Researcher: A tryptophan on a loop, near several tyrosines, marks this site on the DUF995 domain-containing protein from Rhodobacterales.

The target sequence is: MRRFALIVLLIWPFTASAGDVWTPLSGSEIREALTGRTLQYETAWQDFRASGKTLYNAGSDSWGNWRIEDDQYCSQWPPNDLWACYEMERSGDRLRFVGPNNDITEADYKE

The starting design, an 83-residue minibinder, is: QLSKEEKKFIKQVENNLKLLKKLVKEIEKGKKKTHAKEIQPLQAMIIIYLEEIKKNPNLRKYYDEFEKEYTKAKKIYEKKKSQ

In silico complex, binder last:
Amino acid sequence: MRRFALIVLLIWPFTASAGDVWTPLSGSEIREALTGRTLQYETAWQDFRASGKTLYNAGSDSWGNWRIEDDQYCSQWPPNDLWACYEMERSGDRLRFVGPNNDITEADYKE
Amino acid sequence: QLSKEEKKFIKQVENNLKLLKKLVKEIEKGKKKTHAKEIQPLQAMIIIYLEEIKKNPNLRKYYDEFEKEYTKAKKIYEKKKSQ
């Protein structure tokens, strides 16, 4: 009984399209999804503060600024003046940032 | 010779260099989903440490290593942005 269930799951979810539906977020949905929250990446975490400050930690702190422009998340990391913007998508409780040329950064909520 | 504060900062520099080398290597090999969005805060961290390293002759040996990893990270970022 237990062995047969594993085999069936391997066959069906083997297709690259199985299981994930990602829905684009509007700017207001991005603000709501991020403000006051902490996201977990594979080896780092990031919080997003209502003040427009953001803290990225991958073993040490990096302080930056974030804002919503139209339907995109934008951040800037001093001393660099560049603002980089990303569309965002959601699938259930999971978020992802969509960069140029489909450069995907996936995240889970840390709390 | 070295103050307690300098020893603590050197440890942070070594830890961050080790982390950066690991992350850049994994990104170069395609083993990680961590991409351009996460590279920018890491590059900012490297620049901040480079400025502090310049102020301390005891840390000069780390400058070339950080600059090397910064250059790799910048190249990866520009490649993903321009694809």

Modeller: Every structure and binding effect here is a computed prediction, not an experimental finding.

Researcher: Binder Ala36 makes a backbone hydrogen bond to target Asp103. Binder Glu38 rests against target Tyr41, Tyr56 and Thr105 and hydrogen-bonds to Tyr56, which binder Leu42 also touches. What do A36K, E38M and L42M do together?

Modeller: They are predicted to destabilize the complex greatly, so the start remains the running best. The mutant has no reliable placement. Methionine cannot reproduce the glutamate's hydrogen bond, which may contribute, but any of these helix 2 mutations could be responsible.

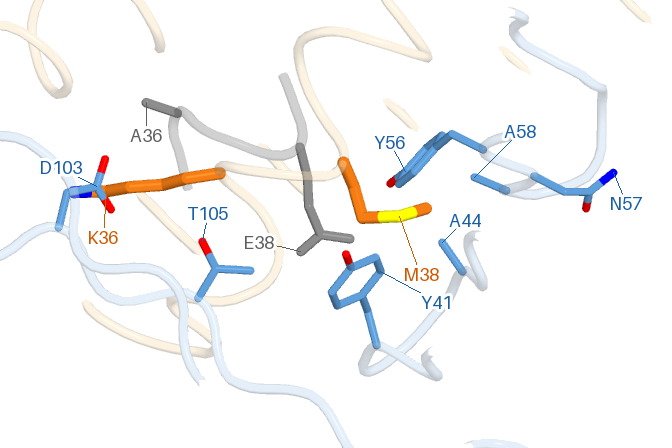
E38M and A36K are overlaid on the earlier pose near target Tyr41, Tyr56 and Asp103, with old side chains gray, new ones orange and target residues blue. Throughout, dashed lines are the polar contacts of just the one model drawn; some don't hold up in repeat predictions, and the text doesn't count them.

Researcher: On the same helix, Pro41 lies against target Tyr56 and Trp77, its backbone hydrogen-bonded to Ser62. Binder Met45 meets target Ser60, and binder Ile47 meets target Pro79. What about P41N, M45I and I47E?

Modeller: Computed binding goes down sharply, and the binding position becomes uncertain. Two nonpolar side chains facing target rings turn polar, a plausible cost, though no mutation is isolated.

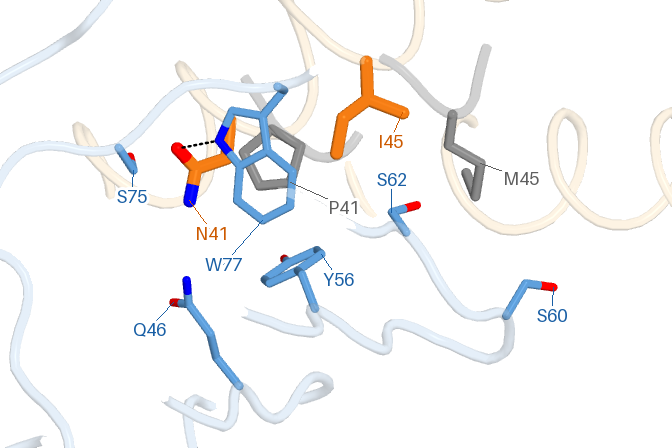
P41N and M45I are shown with target Tyr56, Ser60, Ser62 and Trp77.

Researcher: Lys32, in the binder loop before helix 2, forms a salt bridge with target Glu42. How does K32Y fare?

Modeller: It is predicted to destabilize the complex severely. No dependable arrangement emerges, but tyrosine lacks the positive charge, so the lost pairing is a likely cause.

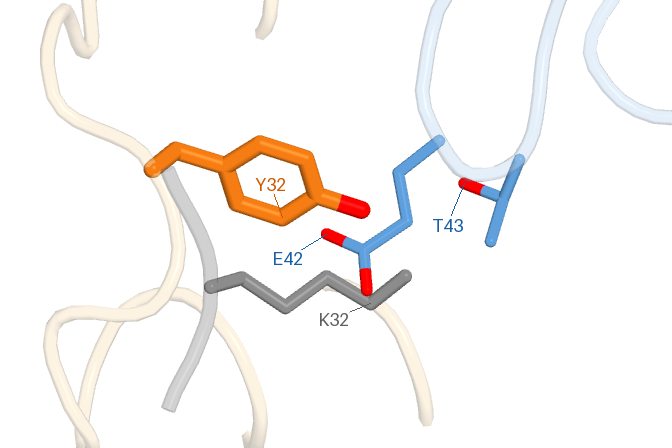
K32Y is superimposed on the earlier pose beside target Glu42 and Thr43.

Researcher: Binder Lys33 grazes target Glu42, and binder Glu38 contacts the two target tyrosines. In helix 3, Lys80 touches target Asp103 and has a backbone hydrogen bond to Asn101. What follows from K33A, E38M and K80R?

Modeller: Computed binding goes down, and the contacts cannot be read reliably. E38M appears in a losing mutant again, which makes it a suspect without clearing the others.

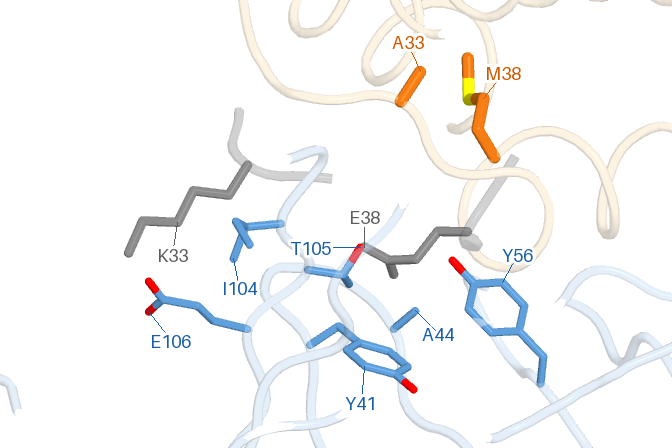
E38M and K33A are laid over the earlier pose with target Tyr41, Tyr56, Thr105 and Glu106.

Researcher: Consider I27L, Q40P and K81I. Binder Ile27 in helix 1 and Lys81 in helix 3 have no lasting target contact, while Gln40 in helix 2 only brushes target Trp77, Leu82, Ala84 and Tyr86.

Modeller: This mutant is predicted to stabilize the complex and becomes the running best, with all three mutations kept. Pro40 settles against target Trp77, while Leu27 and Ile81 make no steady contact. Proline rings often stack well on aromatic faces, so Q40P is a plausible source of the gain, though its share is unknown.

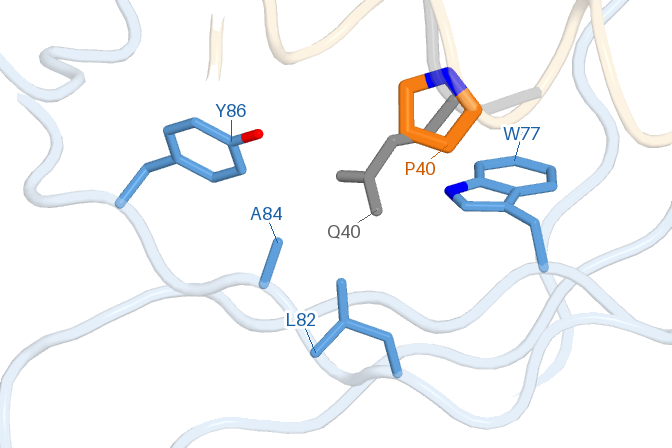
Q40P is shown among target Trp77, Leu82, Ala84 and Tyr86.

Researcher: His35 in the binder loop now hydrogen-bonds to target Asp103 and the Ile104 backbone, and touches Ile104 and Thr105. Binder Pro41 keeps its contacts, and binder Tyr49 skims target Ser60. What about H35S, P41N and Y49L?

Modeller: Computed binding goes down steeply, with no trustworthy placement. Serine may be too short to replace histidine, and asparagine may suit the aromatic rings poorly, but the effects cannot be separated.

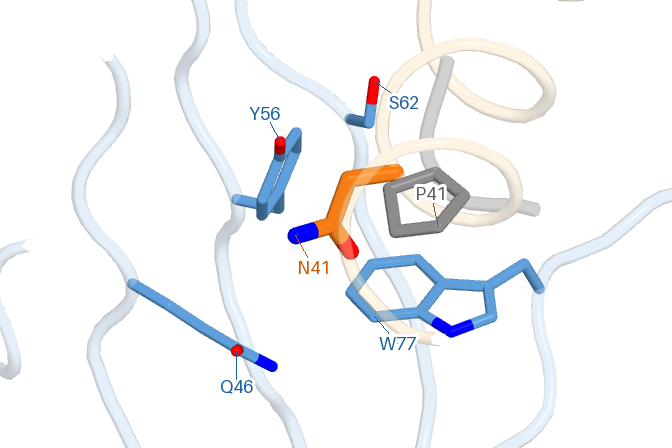
P41N is overlaid on the earlier pose near target Gln46, Tyr56, Ser62 and Trp77.

Researcher: And A36Y, E38T and P41H? Here binder Ala36 has its backbone bond to target Asp103, binder Glu38 leans on target Thr105, and binder Pro41 meets target Tyr56 and Trp77.

Modeller: Together they are predicted to destabilize the complex greatly. The new contacts are unclear, though two larger rings could crowd the helix away from the target.

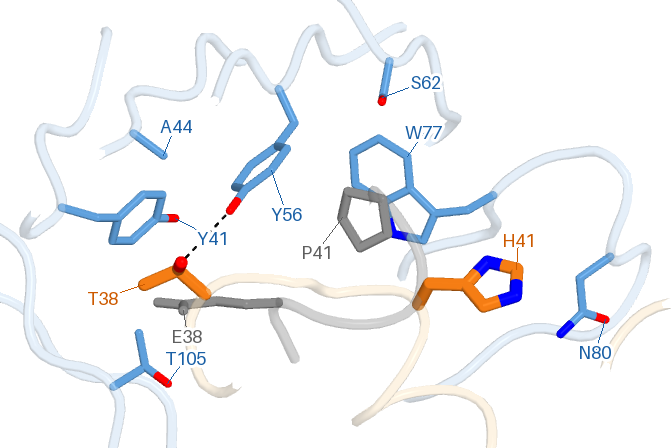
E38T and P41H are shown with target Tyr41, Tyr56, Trp77 and Thr105.

Researcher: What does H35E do alone, replacing the histidine that contacts target Asp103, Ile104 and Thr105?

Modeller: Computed binding goes far down, and the binder has no settled position. Repulsion from target Asp103 could add to the loss of the histidine's hydrogen bonding.

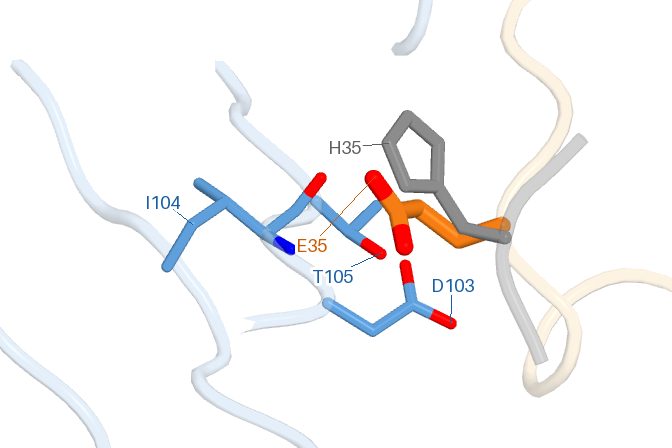
H35E is placed on the earlier pose beside target Asp103, Ile104 and Thr105.

Researcher: Take T34H, K37V and P41E. Thr34 in the binder loop brushes target Asp103. Lys37 in helix 2 hydrogen-bonds to target Tyr41 and Gln46 and lies against Tyr86 and Phe97, while binder Pro41 still meets its two rings.

Modeller: The combination is predicted to destabilize the complex severely, leaving no reliable structure. A charge at position 41 probably suits its aromatic neighbours poorly, but that obscures what the other mutations do.

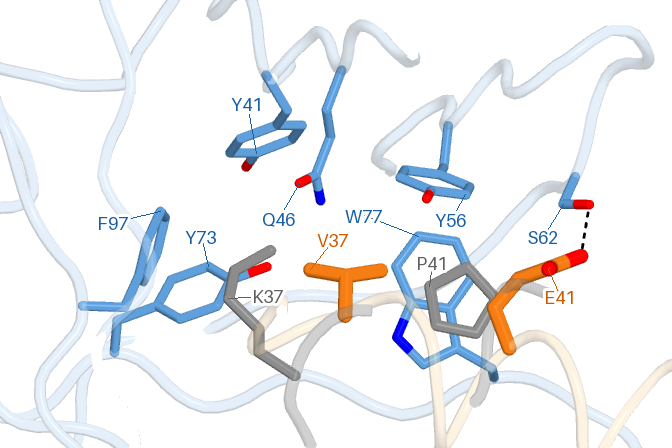
K37V and P41E are shown with target Tyr41, Tyr56, Trp77 and Phe97.

Researcher: Gln83, at the binder's C-terminus, has only a glancing contact with target Asn101. What happens with Q83H?

Modeller: Computed binding goes down sharply, and the placement is uncertain. So small a contact does not explain the result.

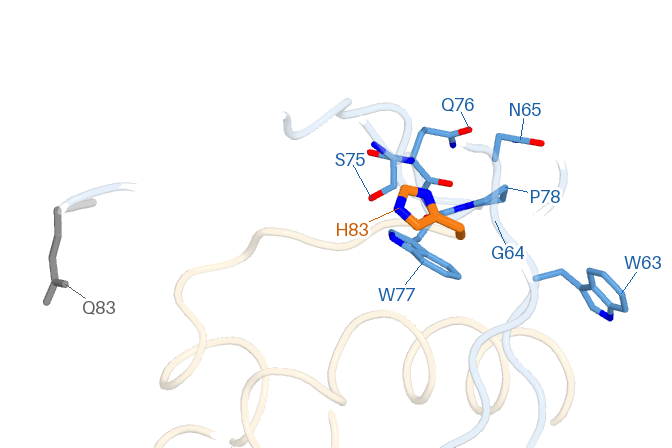
Q83H is superimposed on the earlier pose, with target Trp63, Asn65, Gln76 and Trp77 drawn.

Researcher: How about K37L alone? That lysine hydrogen-bonds to target Tyr41 and Gln46 and touches Tyr86 and Phe97.

Modeller: Computed binding goes up, and K37L joins the running best. Leu37 nestles against target Tyr41, Tyr86 and Phe97, although binder Glu38 loses contact with target Thr105. This aromatic pocket probably favors leucine because the lysine's hydrogen bonds do not repay the cost of burying its charge. The earlier valine is also nonpolar, but it is shorter and comes with two other mutations.

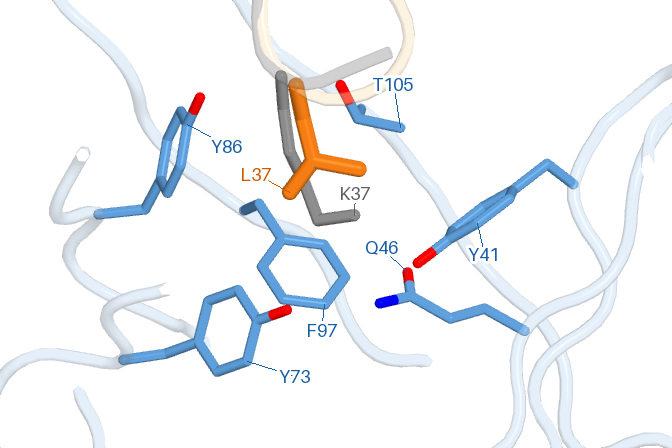
K37L is shown among target Tyr41, Gln46, Tyr73, Tyr86 and Phe97.

Researcher: Tyr49, farther along helix 2, only skims target Ser60. What does Y49Q do?

Modeller: It is predicted to stabilize the complex and is carried into the running best. Gln49 also just skims Ser60, but contacts change elsewhere. Binder Lys32 pairs backbones with target Ile104, and binder Ala36 and Leu37 gain backbone hydrogen bonds to target Thr105. Binder Asn16, Ala36 and Lys80 lose their bonds to target Ser60, Asp103 and Asn101, respectively. The binder may sit better along that strand, though the local contact does not explain why.

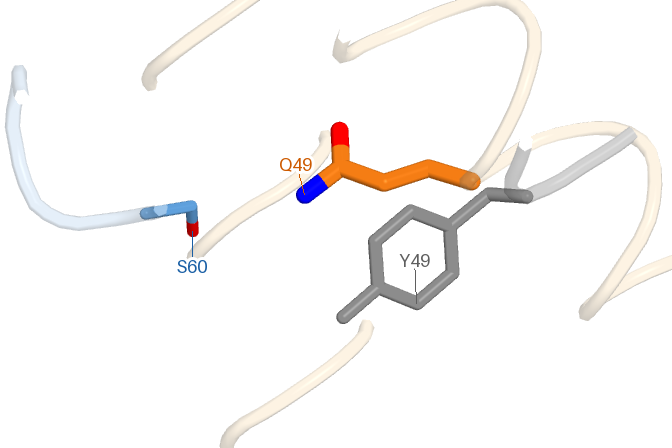
Y49Q is shown beside target Ser60.

Researcher: Binder Lys33 now lies against target Glu106 in a salt bridge, binder Pro41 retains its ring contacts, and binder Lys80 grazes target Asn101. What of K33M, P41M and K80Q?

Modeller: Computed binding goes down heavily, with no dependable pose. Either the lost charge pair or the lost proline shape could contribute, and K80Q cannot be judged separately.

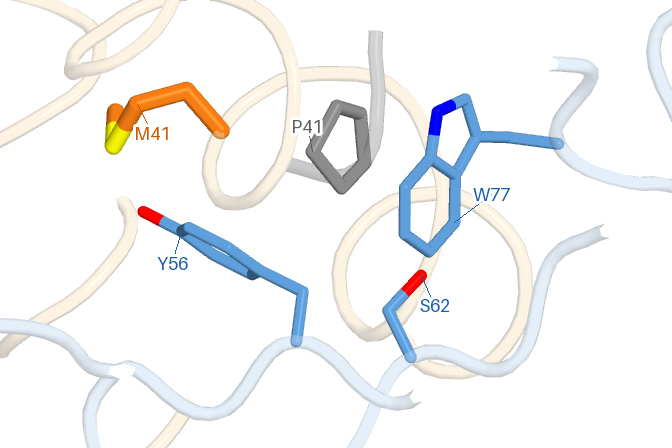
P41M is overlaid on the earlier pose with target Tyr56, Ser62 and Trp77.

Researcher: Binder His35 now pairs its backbone with that of target Ile104 and rests on Thr105. How does H35L compare?

Modeller: It is predicted to destabilize the complex greatly. Leu35 still touches Thr105, but the backbone bonds from binder Lys32 and His35 to target Ile104 disappear. So do binder Ala36's bond to target Thr105 and binder Met45's contact with target Ser62. Since the serine and glutamate mutants also lose, histidine may be particularly suited to holding this loop against the strand.

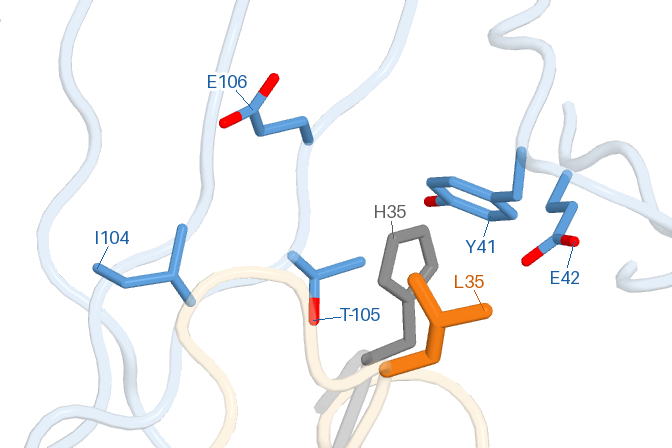
H35L is shown near target Ile104, Thr105 and Glu106.

Researcher: And K33V by itself, at the lysine paired with target Glu106?

Modeller: Computed binding goes down by a wide margin. The new contacts are uncertain, but valine has neither the reach nor the charge for that salt bridge, a likely cost shared with K33M.

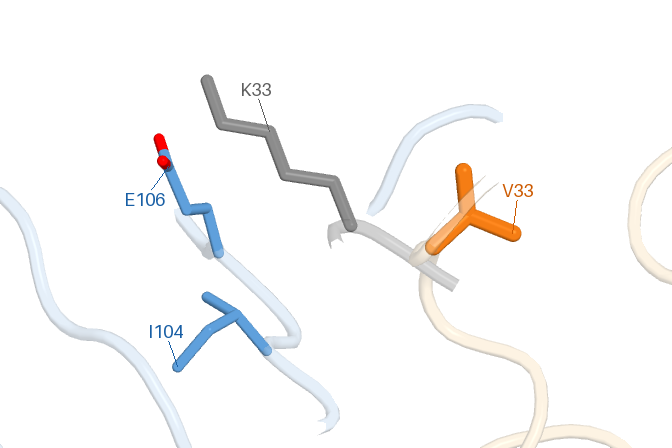
K33V is shown with target Ile104 and Glu106.

Researcher: Consider Q12S, E38Y and M45Y. Gln12 in helix 1 brushes target Gly59 and Ser60. Binder Glu38 touches target Tyr41 and Tyr56, hydrogen-bonding to the latter, and binder Met45 spans target Tyr56, Ser60, Asp61 and Ser62.

Modeller: They are predicted to destabilize the complex severely, and the binder shifts. Tyr38 meets target Tyr56 and Ala58, while binder Ser12 and Tyr45 have no steady contact. Backbone bonds form from binder Leu27 to target Asn101 and from binder Ala36 to target Tyr86 and Asp103, but the loop loses contacts with target Ile104 and Glu106. The bulkier tyrosines may push the binder out of register, though neither is isolated.

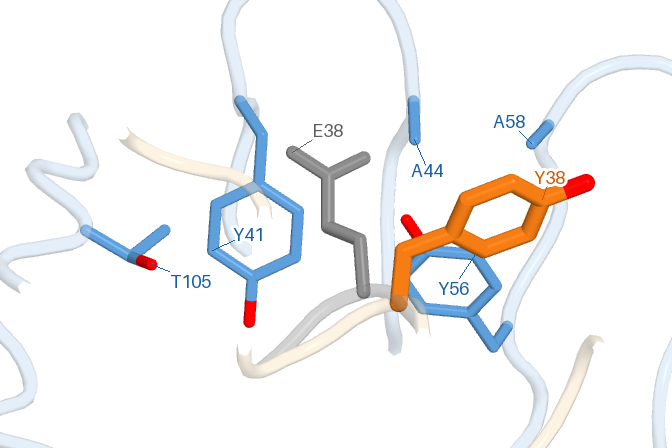
E38Y is shown with target Tyr41, Tyr56, Ala58 and Thr105.

Researcher: Which design is best overall?

Modeller: The one carrying I27L, K37L, Q40P, Y49Q and K81I. Its computed binding is far above the start's, and its interface is predicted with confidence.

Its sequence is: QLSKEEKKFIKQVENNLKLLKKLVKELEKGKKKTHALEIPPLQAMIIIQLEEIKKNPNLRKYYDEFEKEYTKAKKIYEKKISQ

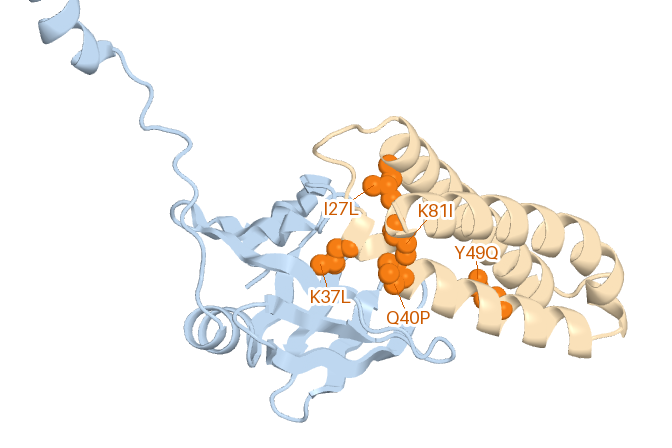
The whole final complex shows the target in pale blue and the binder in pale orange, with side chains that differ from the start as orange spheres.

Researcher: What does this target want from a binder?

Modeller: The predictions favor a largely nonpolar face on helix 2. Binder Leu37 occupies the pocket of target Tyr41, Tyr73, Tyr86 and Phe97. Compact Pro40, Pro41 and Ala44 on the binder meet target Trp77, while binder Pro41, Leu42 and Met45 cover target Tyr56, and binder Glu38 hydrogen-bonds to it. At the edge, glutamine is preferred to tyrosine at binder position 49.

They also favor a binder loop whose backbone pairs with target Ile104, keeping histidine at position 35, lysine at 32, and lysine at 33 opposite target Glu106. Single mutations argue against removing those charges, replacing that histidine or, for unclear reasons, introducing Q83H. Replacing binder Glu38 or Pro41 also looks unfavorable, though that evidence comes only from combined mutations.